# Mutating a nanobody against an archaeal heavy-metal-associated domain

The target is a heavy-metal-associated domain-containing protein from Archaea.

Target sequence: MVDRTYTMHIGGMTCDGCSGRVSSVLLSTPGIIEAKISHNSNSGVIVAHESFSSREIIKIIQSTGYEANEK

Starting nanobody, numbered sequentially along the chain: QVQLQESGGGLVQAGGSLRLSCAASGGTSSIRLAAWFRQAPGKAREFAAGINLIDGRTDYEDSVKGRFTISRDNAKNTMYLQMNSLKPEDTAVYYCAATETLRRYIPTSESKYDYWGKGTQVTVSS

The predicted pose of the binder on its target:
């Protein structure tokens, strides 16, 4: 299995609870392995199976109510 | 910045019990996984117990399973290691460790933990 690292800008998170929710939603998705989400830096580093596209990860993050785009 | 401080170490007779505490300060609600590691004299530091702070799932090294219980008190930003039925081979410096990275598993490798306490000595006399 080959994993890839995706680095995202994530806007609108104001607290650790917000970043925790984004992390949990990402990790509920099969094929996403790790998530480090920081509201302080408006960013996320996600490790996922190579078959994921950046757009798929962006959509998952957007489903939690926050803006997302690839860095 | 997250800071971790262990307490509760000491000298205890074999068969006894001890509870370690790990108090966290700083950005503590950003912590996702936490663990206790221990280092016996002359040995490498090894995983003892870990907890997922989001869902409460726990994992234990085989030699402590059934004797040690990791737990948390979110209101106090503190995690605990209850150690029962202590044996001389449990003698070690115990370290608490934490990471902001959420994973499906509780890592047993030191390299996966971002923050570390200074350690507390546990000595179990025979």
């Amino acid at each position: 299995m080959v994993d890839r690292t995706y680095t995202m800008h994530i806007g609108g998170m104001t607290c650790d609870g917000c970043s925790g929710r984004v992390s949990s939603v990402l990790l509920s998705t099969p094929g996403i392995i790790e998530a480090k989400i920081s509201h302080n830096s408006n960013s996320g580093v996600i490790v996922a199976h190579e078959s994921f596209s950046s757009r798929e990860i962006i959509k998952i993050i957007q489903s939690t109510g926050y803006e997302a785009n690839e860095k | 910045q997250v800071q971790l401080q262990e307490s509760g170490g000491g000298l205890v007779q074999a068969g006894g019990s001890l509870r370690l505490s790990c108090a966290a300060s700083g950005g503590t609600s950003s912590i996702r996984l936490a663990a206790w590691f221990r280092q016996a004299p002359g040995k490498a530091r090894e995983f003892a117990a870990g907890i997922n702070l989001i869902d409460g799932r726990t994992d234990y090294e085989d030699s402590v399973k059934g004797r040690f219980t990791i737990s948390r008190d979110n209101a106090k930003n503190t995690m605990y290691l209850q150690m029962n039925s202590l044996k001389p081979e449990d003698t070690a410096v115990y370290y608490c460790a934490a990471t902001e990275t959420l994973r499906r598993y509780i890592p047993t490798s030191e390299s996966k933990y971002d923050y570390w306490g200074k350690g507390t000595q546990v000595t179990v006399s025979s």

All structures and effects on binding described here are computed predictions, not measurements.

## Step 1: Arg32Lys and Leu102Asp

Together, Arg32Lys in CDR1 and Leu102Asp in CDR3 are predicted to be deleterious. In the starting nanobody, Arg32 hydrogen-bonds to the target's Ser19 and Asp16 backbone. Leu102 rests against target Ser23 and Leu27 and forms a main-chain hydrogen bond with Ala35. The variant cannot be placed reliably, but lysine offers fewer hydrogen-bond donors, and aspartate would put charge beside a hydrophobic side chain. The starting design stays.

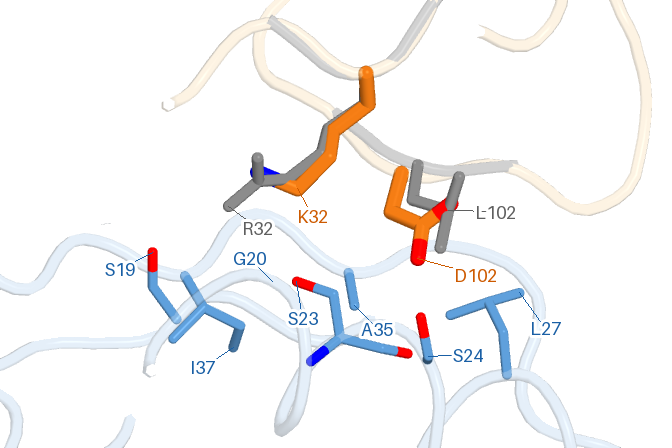
Leu102Asp and Arg32Lys overlaid on the earlier pose near target Ser19, Ser23, Leu27 and Ala35, with old side chains gray, new ones orange and target residues blue. In every panel, a dashed line is a polar contact in that particular model; a bond that most other predictions lack is treated as absent in the text.

## Step 2: Thr28Ala and Asp114Glu

With Thr28Ala in CDR1 and Asp114Glu in CDR3, computed binding goes up. Position 28 has no lasting target contact before or after. Asp114 has none either, whereas the longer Glu114 just reaches the target's Lys36. Bringing opposite charges closer may help, though neither mutation is tried alone. Both are carried forward.

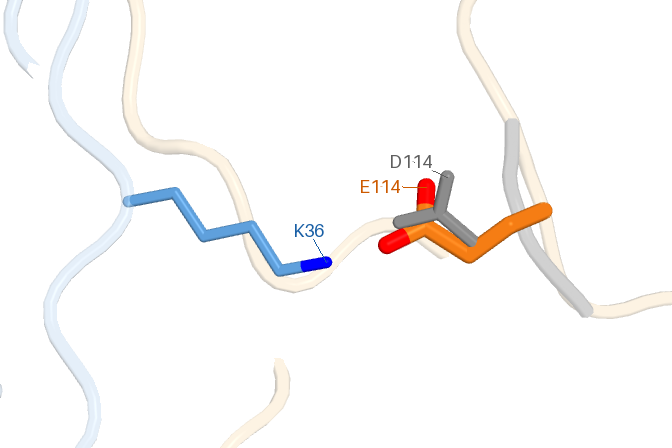
Asp114Glu beside target Lys36.

## Step 3: Arg32Gln

Predicted affinity is lower with Arg32Gln than for the best design so far. Glutamine hydrogen-bonds to Ser23 on the target helix but gives up arginine's bonds to Asp16 and Ser19. The shorter, neutral side chain apparently cannot replace that attachment, so Arg32 stays.

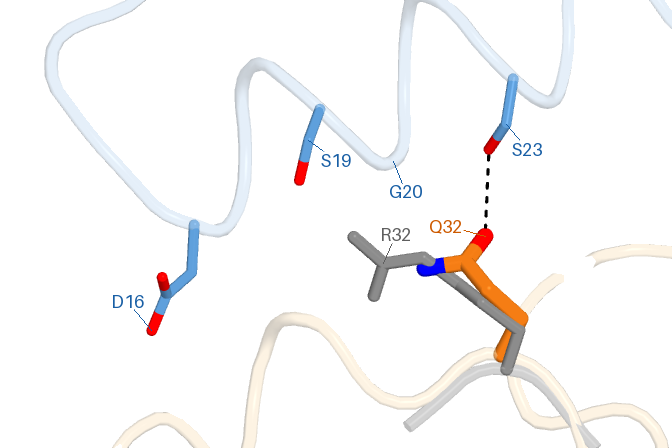
Arg32Gln with target Asp16, Ser19, Gly20 and Ser23.

## Step 4: Ser29Pro and Arg32Phe

The CDR1 pair Ser29Pro and Arg32Phe is predicted to be strongly deleterious. Ser29 normally lies against the target's Asp16 and hydrogen-bonds to it. Neither new side chain can donate a hydrogen bond, so the loop probably loses its polar hold on the helix. No dependable binding mode emerges, and the pair is dropped.

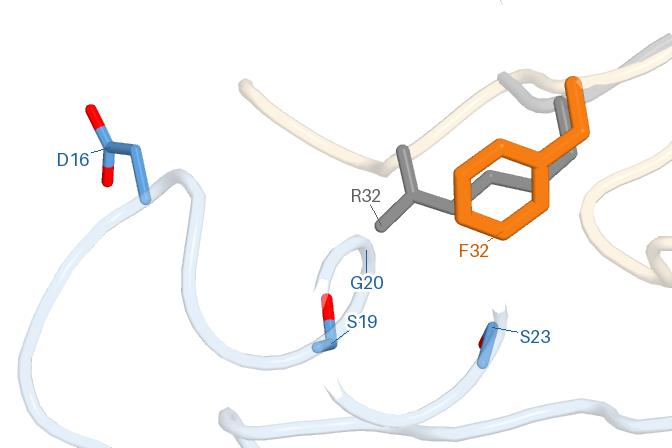
Arg32Phe near target Asp16, Ser19 and Ser23.

## Step 5: Ser29Asn and Arg104Ile

Combining Ser29Asn with Arg104Ile sends computed binding sharply down. Arg104, in CDR3, hydrogen-bonds to the target backbone at Leu27, Thr29 and Ile32, where the helix runs into a loop. An isoleucine side chain cannot do this, and asparagine may fit Asp16 less well than serine. With the variant's placement uncertain, the loss cannot be divided between them, and neither is kept.

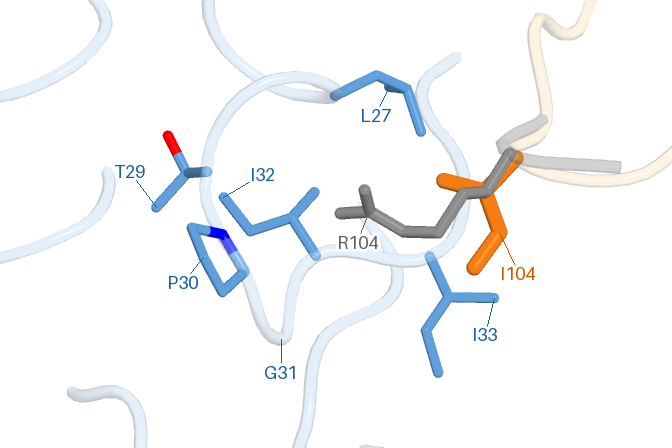
Arg104Ile near target Leu27, Thr29 and Ile32.

## Step 6: Arg32Lys and Arg103Phe

Predicted affinity is much lower with Arg32Lys and Arg103Phe. The nanobody's Arg103 lies along Glu34 on a target strand and forms a salt bridge with it. Phenylalanine removes that charge pairing, while lysine may not reproduce the hydrogen bonds of Arg32. The model finds no convincing complex, and both arginines remain.

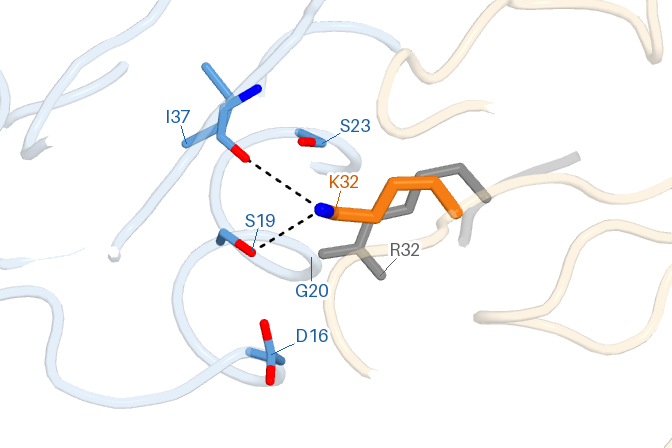
Arg32Lys near target Asp16, Ser19 and Ser23.

## Step 7: Leu102Val

On its own, Leu102Val is predicted to be highly deleterious. Valine is still hydrophobic, but it is shorter and branches next to the backbone. It may therefore fail to fill leucine's place against target Ser23 and Leu27, although the modelled arrangement is too uncertain to show this. Leucine is retained.

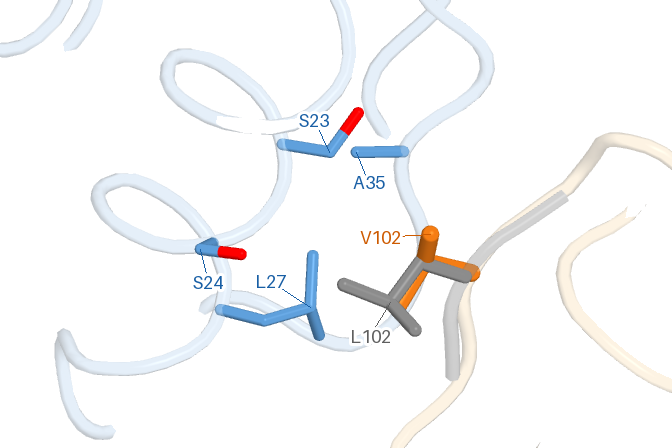
Leu102Val with target Ser23, Ser24, Leu27 and Ala35.

## Step 8: Leu33Glu

Leu33Glu, in CDR1, is predicted to be beneficial. Neither side chain keeps a contact with the target, and the differences appear in CDR3. Arg104 and Tyr105 now lean on the target's Ile33, and Tyr105 hydrogen-bonds to Glu34, while Thr101 stops resting on Glu34. The mutation may act indirectly by shifting how CDR3 sits. It joins the best design so far.

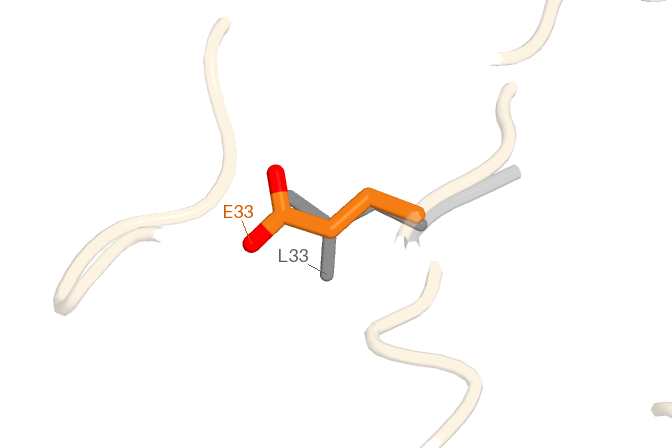
Leu33Glu, with no target residue close enough to draw.

## Step 9: Ser29Arg and Leu102Phe

Computed binding falls steeply with Ser29Arg and Leu102Phe. Both add bulk where the existing residues already meet the target, Ser29 at Asp16 and Leu102 at Ser23 and Leu27. Arginine could in principle pair with Asp16, but no trustworthy pose is obtained. Crowding at either site is a possible cause, and the pair is set aside.

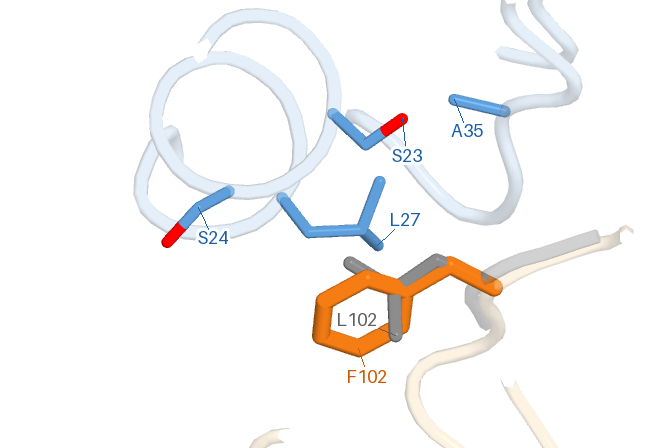
Leu102Phe near target Ser23, Ser24, Leu27 and Ala35.

## Step 10: Ile31Leu and Thr99Ser

Predicted affinity is higher with Ile31Leu in CDR1 and Thr99Ser in CDR3. Neither position holds a target contact before or after, but the nanobody's Lys112 gains a salt bridge with target Glu34. Both mutations remove a branch next to the backbone, which might let the loops settle differently. Their separate effects are unknown, and both are carried forward.

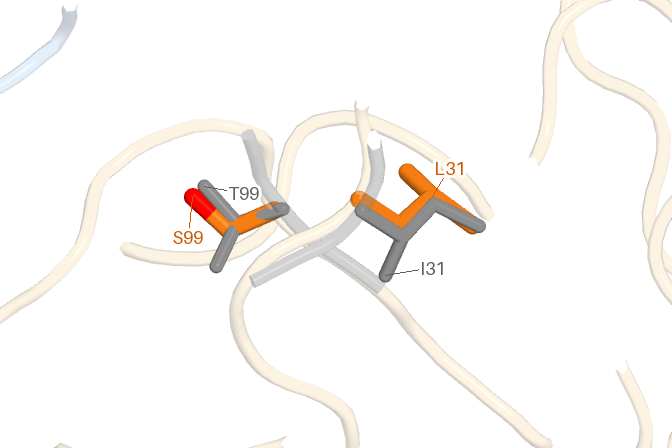
Ile31Leu and Thr99Ser, with no target residue near enough to show.

## Step 11: Ser29Asp and Arg32Gly

Ser29Asp with Arg32Gly is predicted to be severely deleterious. Aspartate would place a negative charge next to the target's Asp16, and glycine removes the side chain that reaches Asp16 and Ser19. Repulsion and lost hydrogen bonds are both plausible, but the variant has no well-defined position on the target. The best design so far is unchanged.

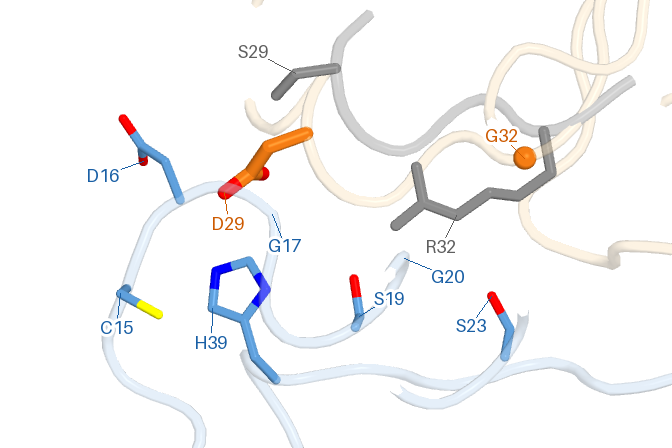
Ser29Asp and Arg32Gly near target Asp16, Ser19 and Gly20.

## Step 12: Ile54Phe and Leu102Tyr

With Ile54Phe in CDR2 and Leu102Tyr, computed binding goes down substantially. Ile54 only grazes target Ser24, whereas phenylalanine lies against Gly20 and Ser24. Tyr102 keeps leucine's contacts, including the main-chain bond to Ala35, and adds Ser24. The contacts do not explain the loss, and they show that touching more of the helix need not help. Both mutations are discarded.

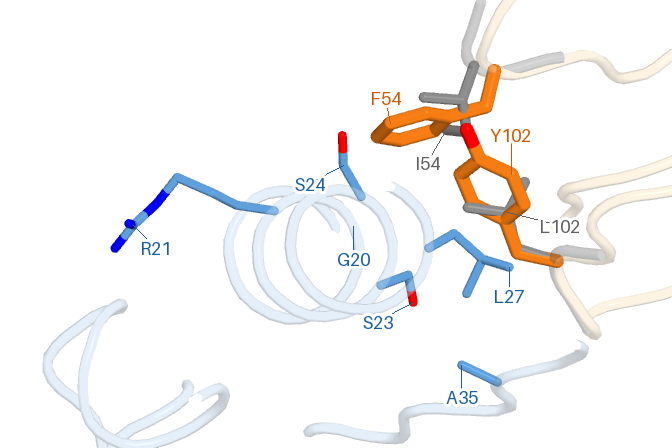
Leu102Tyr and Ile54Phe with target Gly20, Ser23, Ser24 and Leu27.

## Step 13: Arg32His and Glu100Tyr

Arg32His and Glu100Tyr together give a far lower predicted affinity. Histidine merely brushes target Gly20 and Ser23, without arginine's hydrogen bonds. In CDR3, Glu100 forms a salt bridge with target Lys36, which tyrosine reduces to a packing contact. Ser30 replaces Ser29 in lying against Asp16, and the bridge from Lys112 to Glu34 disappears. Weakening polar links from both loops probably explains the drop, and the variant is not kept.

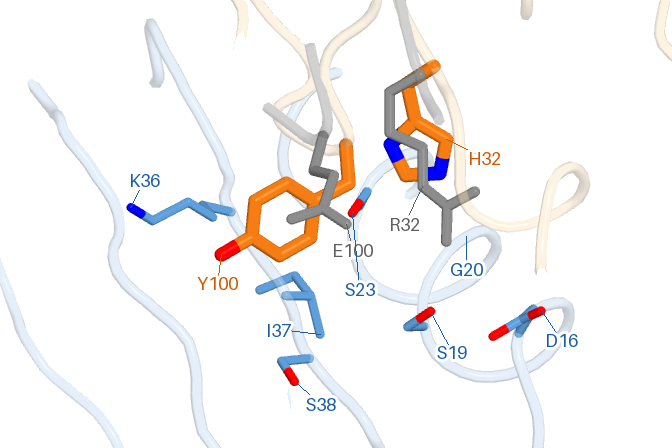
Arg32His and Glu100Tyr with target Asp16, Gly20, Ser23 and Lys36.

## Step 14: Leu102Phe and Tyr105Pro

The CDR3 mutations Leu102Phe and Tyr105Pro are jointly predicted to be deleterious. Phe102 preserves leucine's contacts and extends to target Leu26, Glu34 and Ala35, while the nanobody's Ile54 settles against Ser23, Ser24 and Leu27. Proline, however, loses tyrosine's contact with target Ile33 and its hydrogen bond to Glu34, and the Lys112 salt bridge also goes. The extra packing seems not to repay these losses along the strand, so neither mutation is adopted.

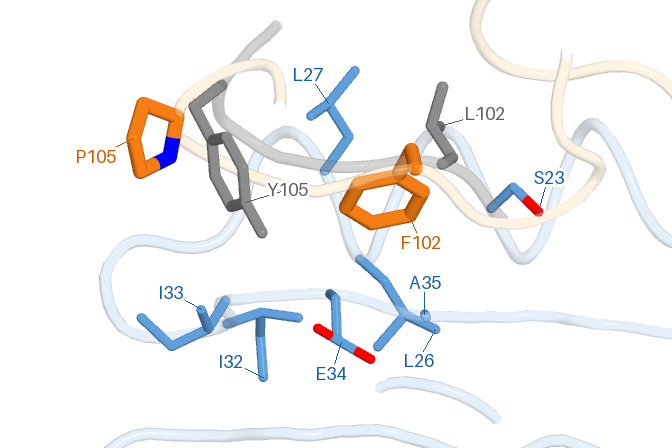
Leu102Phe and Tyr105Pro with target Ser23, Leu27, Ile33 and Glu34.

## Step 15: Arg32Ser

Computed binding drops markedly with Arg32Ser alone. Serine appears too short to reach Asp16 and Ser19, and it has no persistent target contact. In CDR3, Tyr105 also lets go of target Ile33 and Glu34, and Lys112 loses its salt bridge. This suggests that Arg32 helps position the whole nanobody, and it stays.

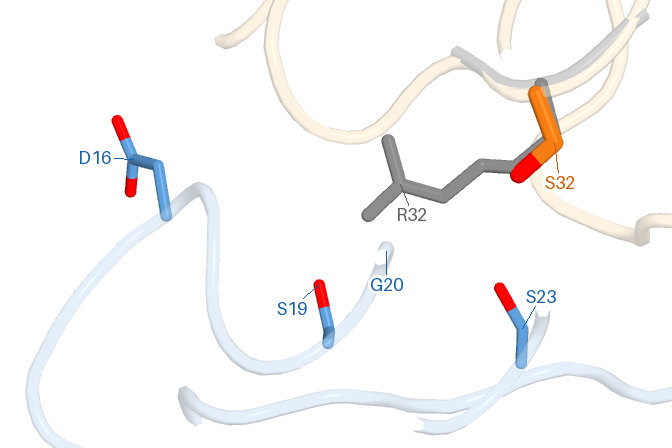
Arg32Ser near target Asp16, Ser19, Gly20 and Ser23.

## Step 16: Arg32Gly and Arg103Gln

Pairing Arg32Gly with Arg103Gln is predicted to be very deleterious. Glycine has no side chain to offer target Asp16 and Ser19, and neutral glutamine cannot form a salt bridge with Glu34. The model cannot settle on a pose. Because losing Arg32 is already costly alone, this says little about position 103, and both mutations are dropped.

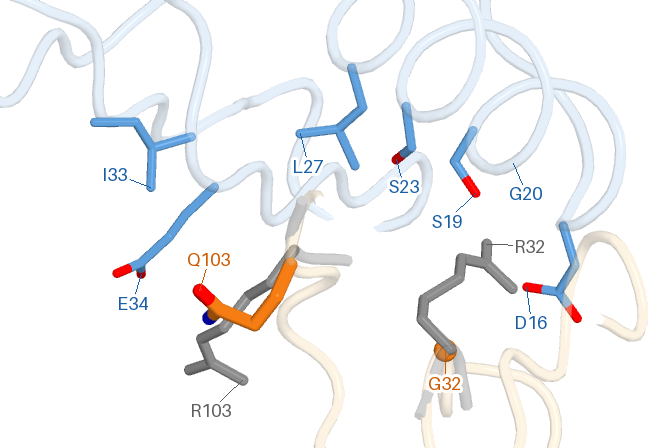
Arg103Gln and Arg32Gly near target Asp16, Ser19 and Glu34.

## Step 17: Leu102Ile

Predicted affinity is much lower with Leu102Ile. Isoleucine keeps the contact with target Leu27 and the main-chain bond to Ala35, but it packs against Ala35 instead of Ser23. Since the isomers are equal in size and similarly hydrophobic, shape is the likely cause. As with valine, branching next to the backbone seems to suit this site poorly, and Leu102 remains.

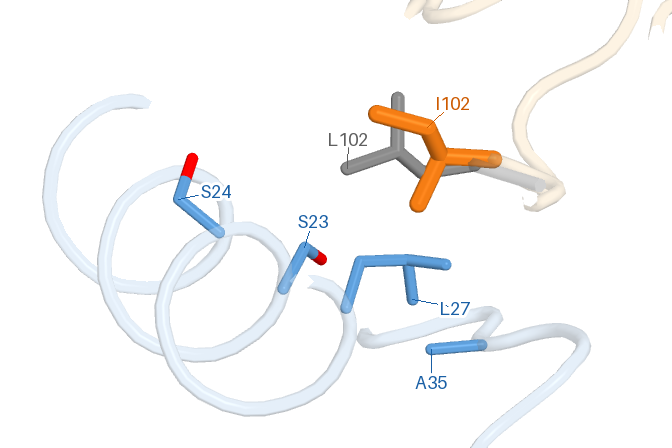
Leu102Ile with target Ser23, Ser24, Leu27 and Ala35.

## The resulting design

The best design overall comes from step 10 and carries Thr28Ala, Ile31Leu, Leu33Glu, Thr99Ser and Asp114Glu. Its predicted affinity is far higher than the starting nanobody's, and its interface is modelled with confidence.

Final sequence: QVQLQESGGGLVQAGGSLRLSCAASGGASSLREAAWFRQAPGKAREFAAGINLIDGRTDYEDSVKGRFTISRDNAKNTMYLQMNSLKPEDTAVYYCAASETLRRYIPTSESKYEYWGKGTQVTVSS

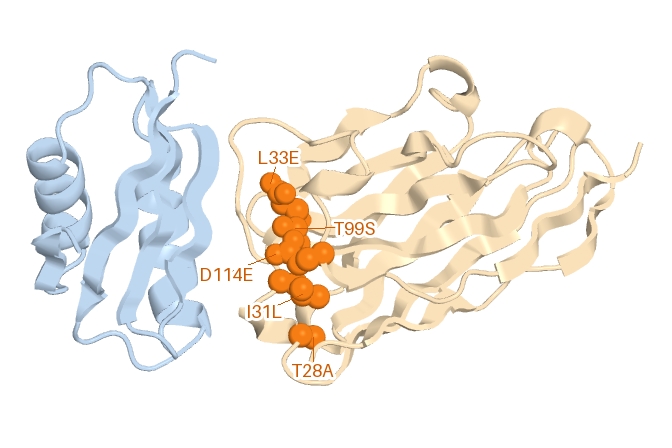
The final complex, with the target pale blue, the nanobody pale orange and side chains that differ from the start as orange spheres.

## What this target wants from a binder

Along the target helix, the predictions favor a long hydrogen-bond donor, Arg32, reaching Ser19 and the Asp16 backbone, and a precisely shaped hydrophobic residue, Leu102, against Ser23 and Leu27. These positions have the firmest evidence, since single mutations at each lower predicted affinity.

Along the target strand, they favor complementary charges: the binder's Arg103 and Lys112 pair with Glu34, while Glu100 and Glu114 form salt bridges with Lys36, against which Thr101 also rests. Tyr105 lies on target Ile33 and hydrogen-bonds to Glu34, and the main chains of Leu102 and Arg104 bond to Ala35 and Ile33. Elsewhere, the small, polar Ser29 meets Asp16, and Arg104 hydrogen-bonds to the backbone at the helix end. None of these supporting positions is mutated alone, so their individual importance is less certain.

The predictions argue against shortening or neutralizing Arg32, putting valine or isoleucine at 102, or trading polar links for aromatic bulk. They favor leaving the central contacts intact and varying nearby loop positions, where every retained mutation replaces a residue that had no stable contact with the target.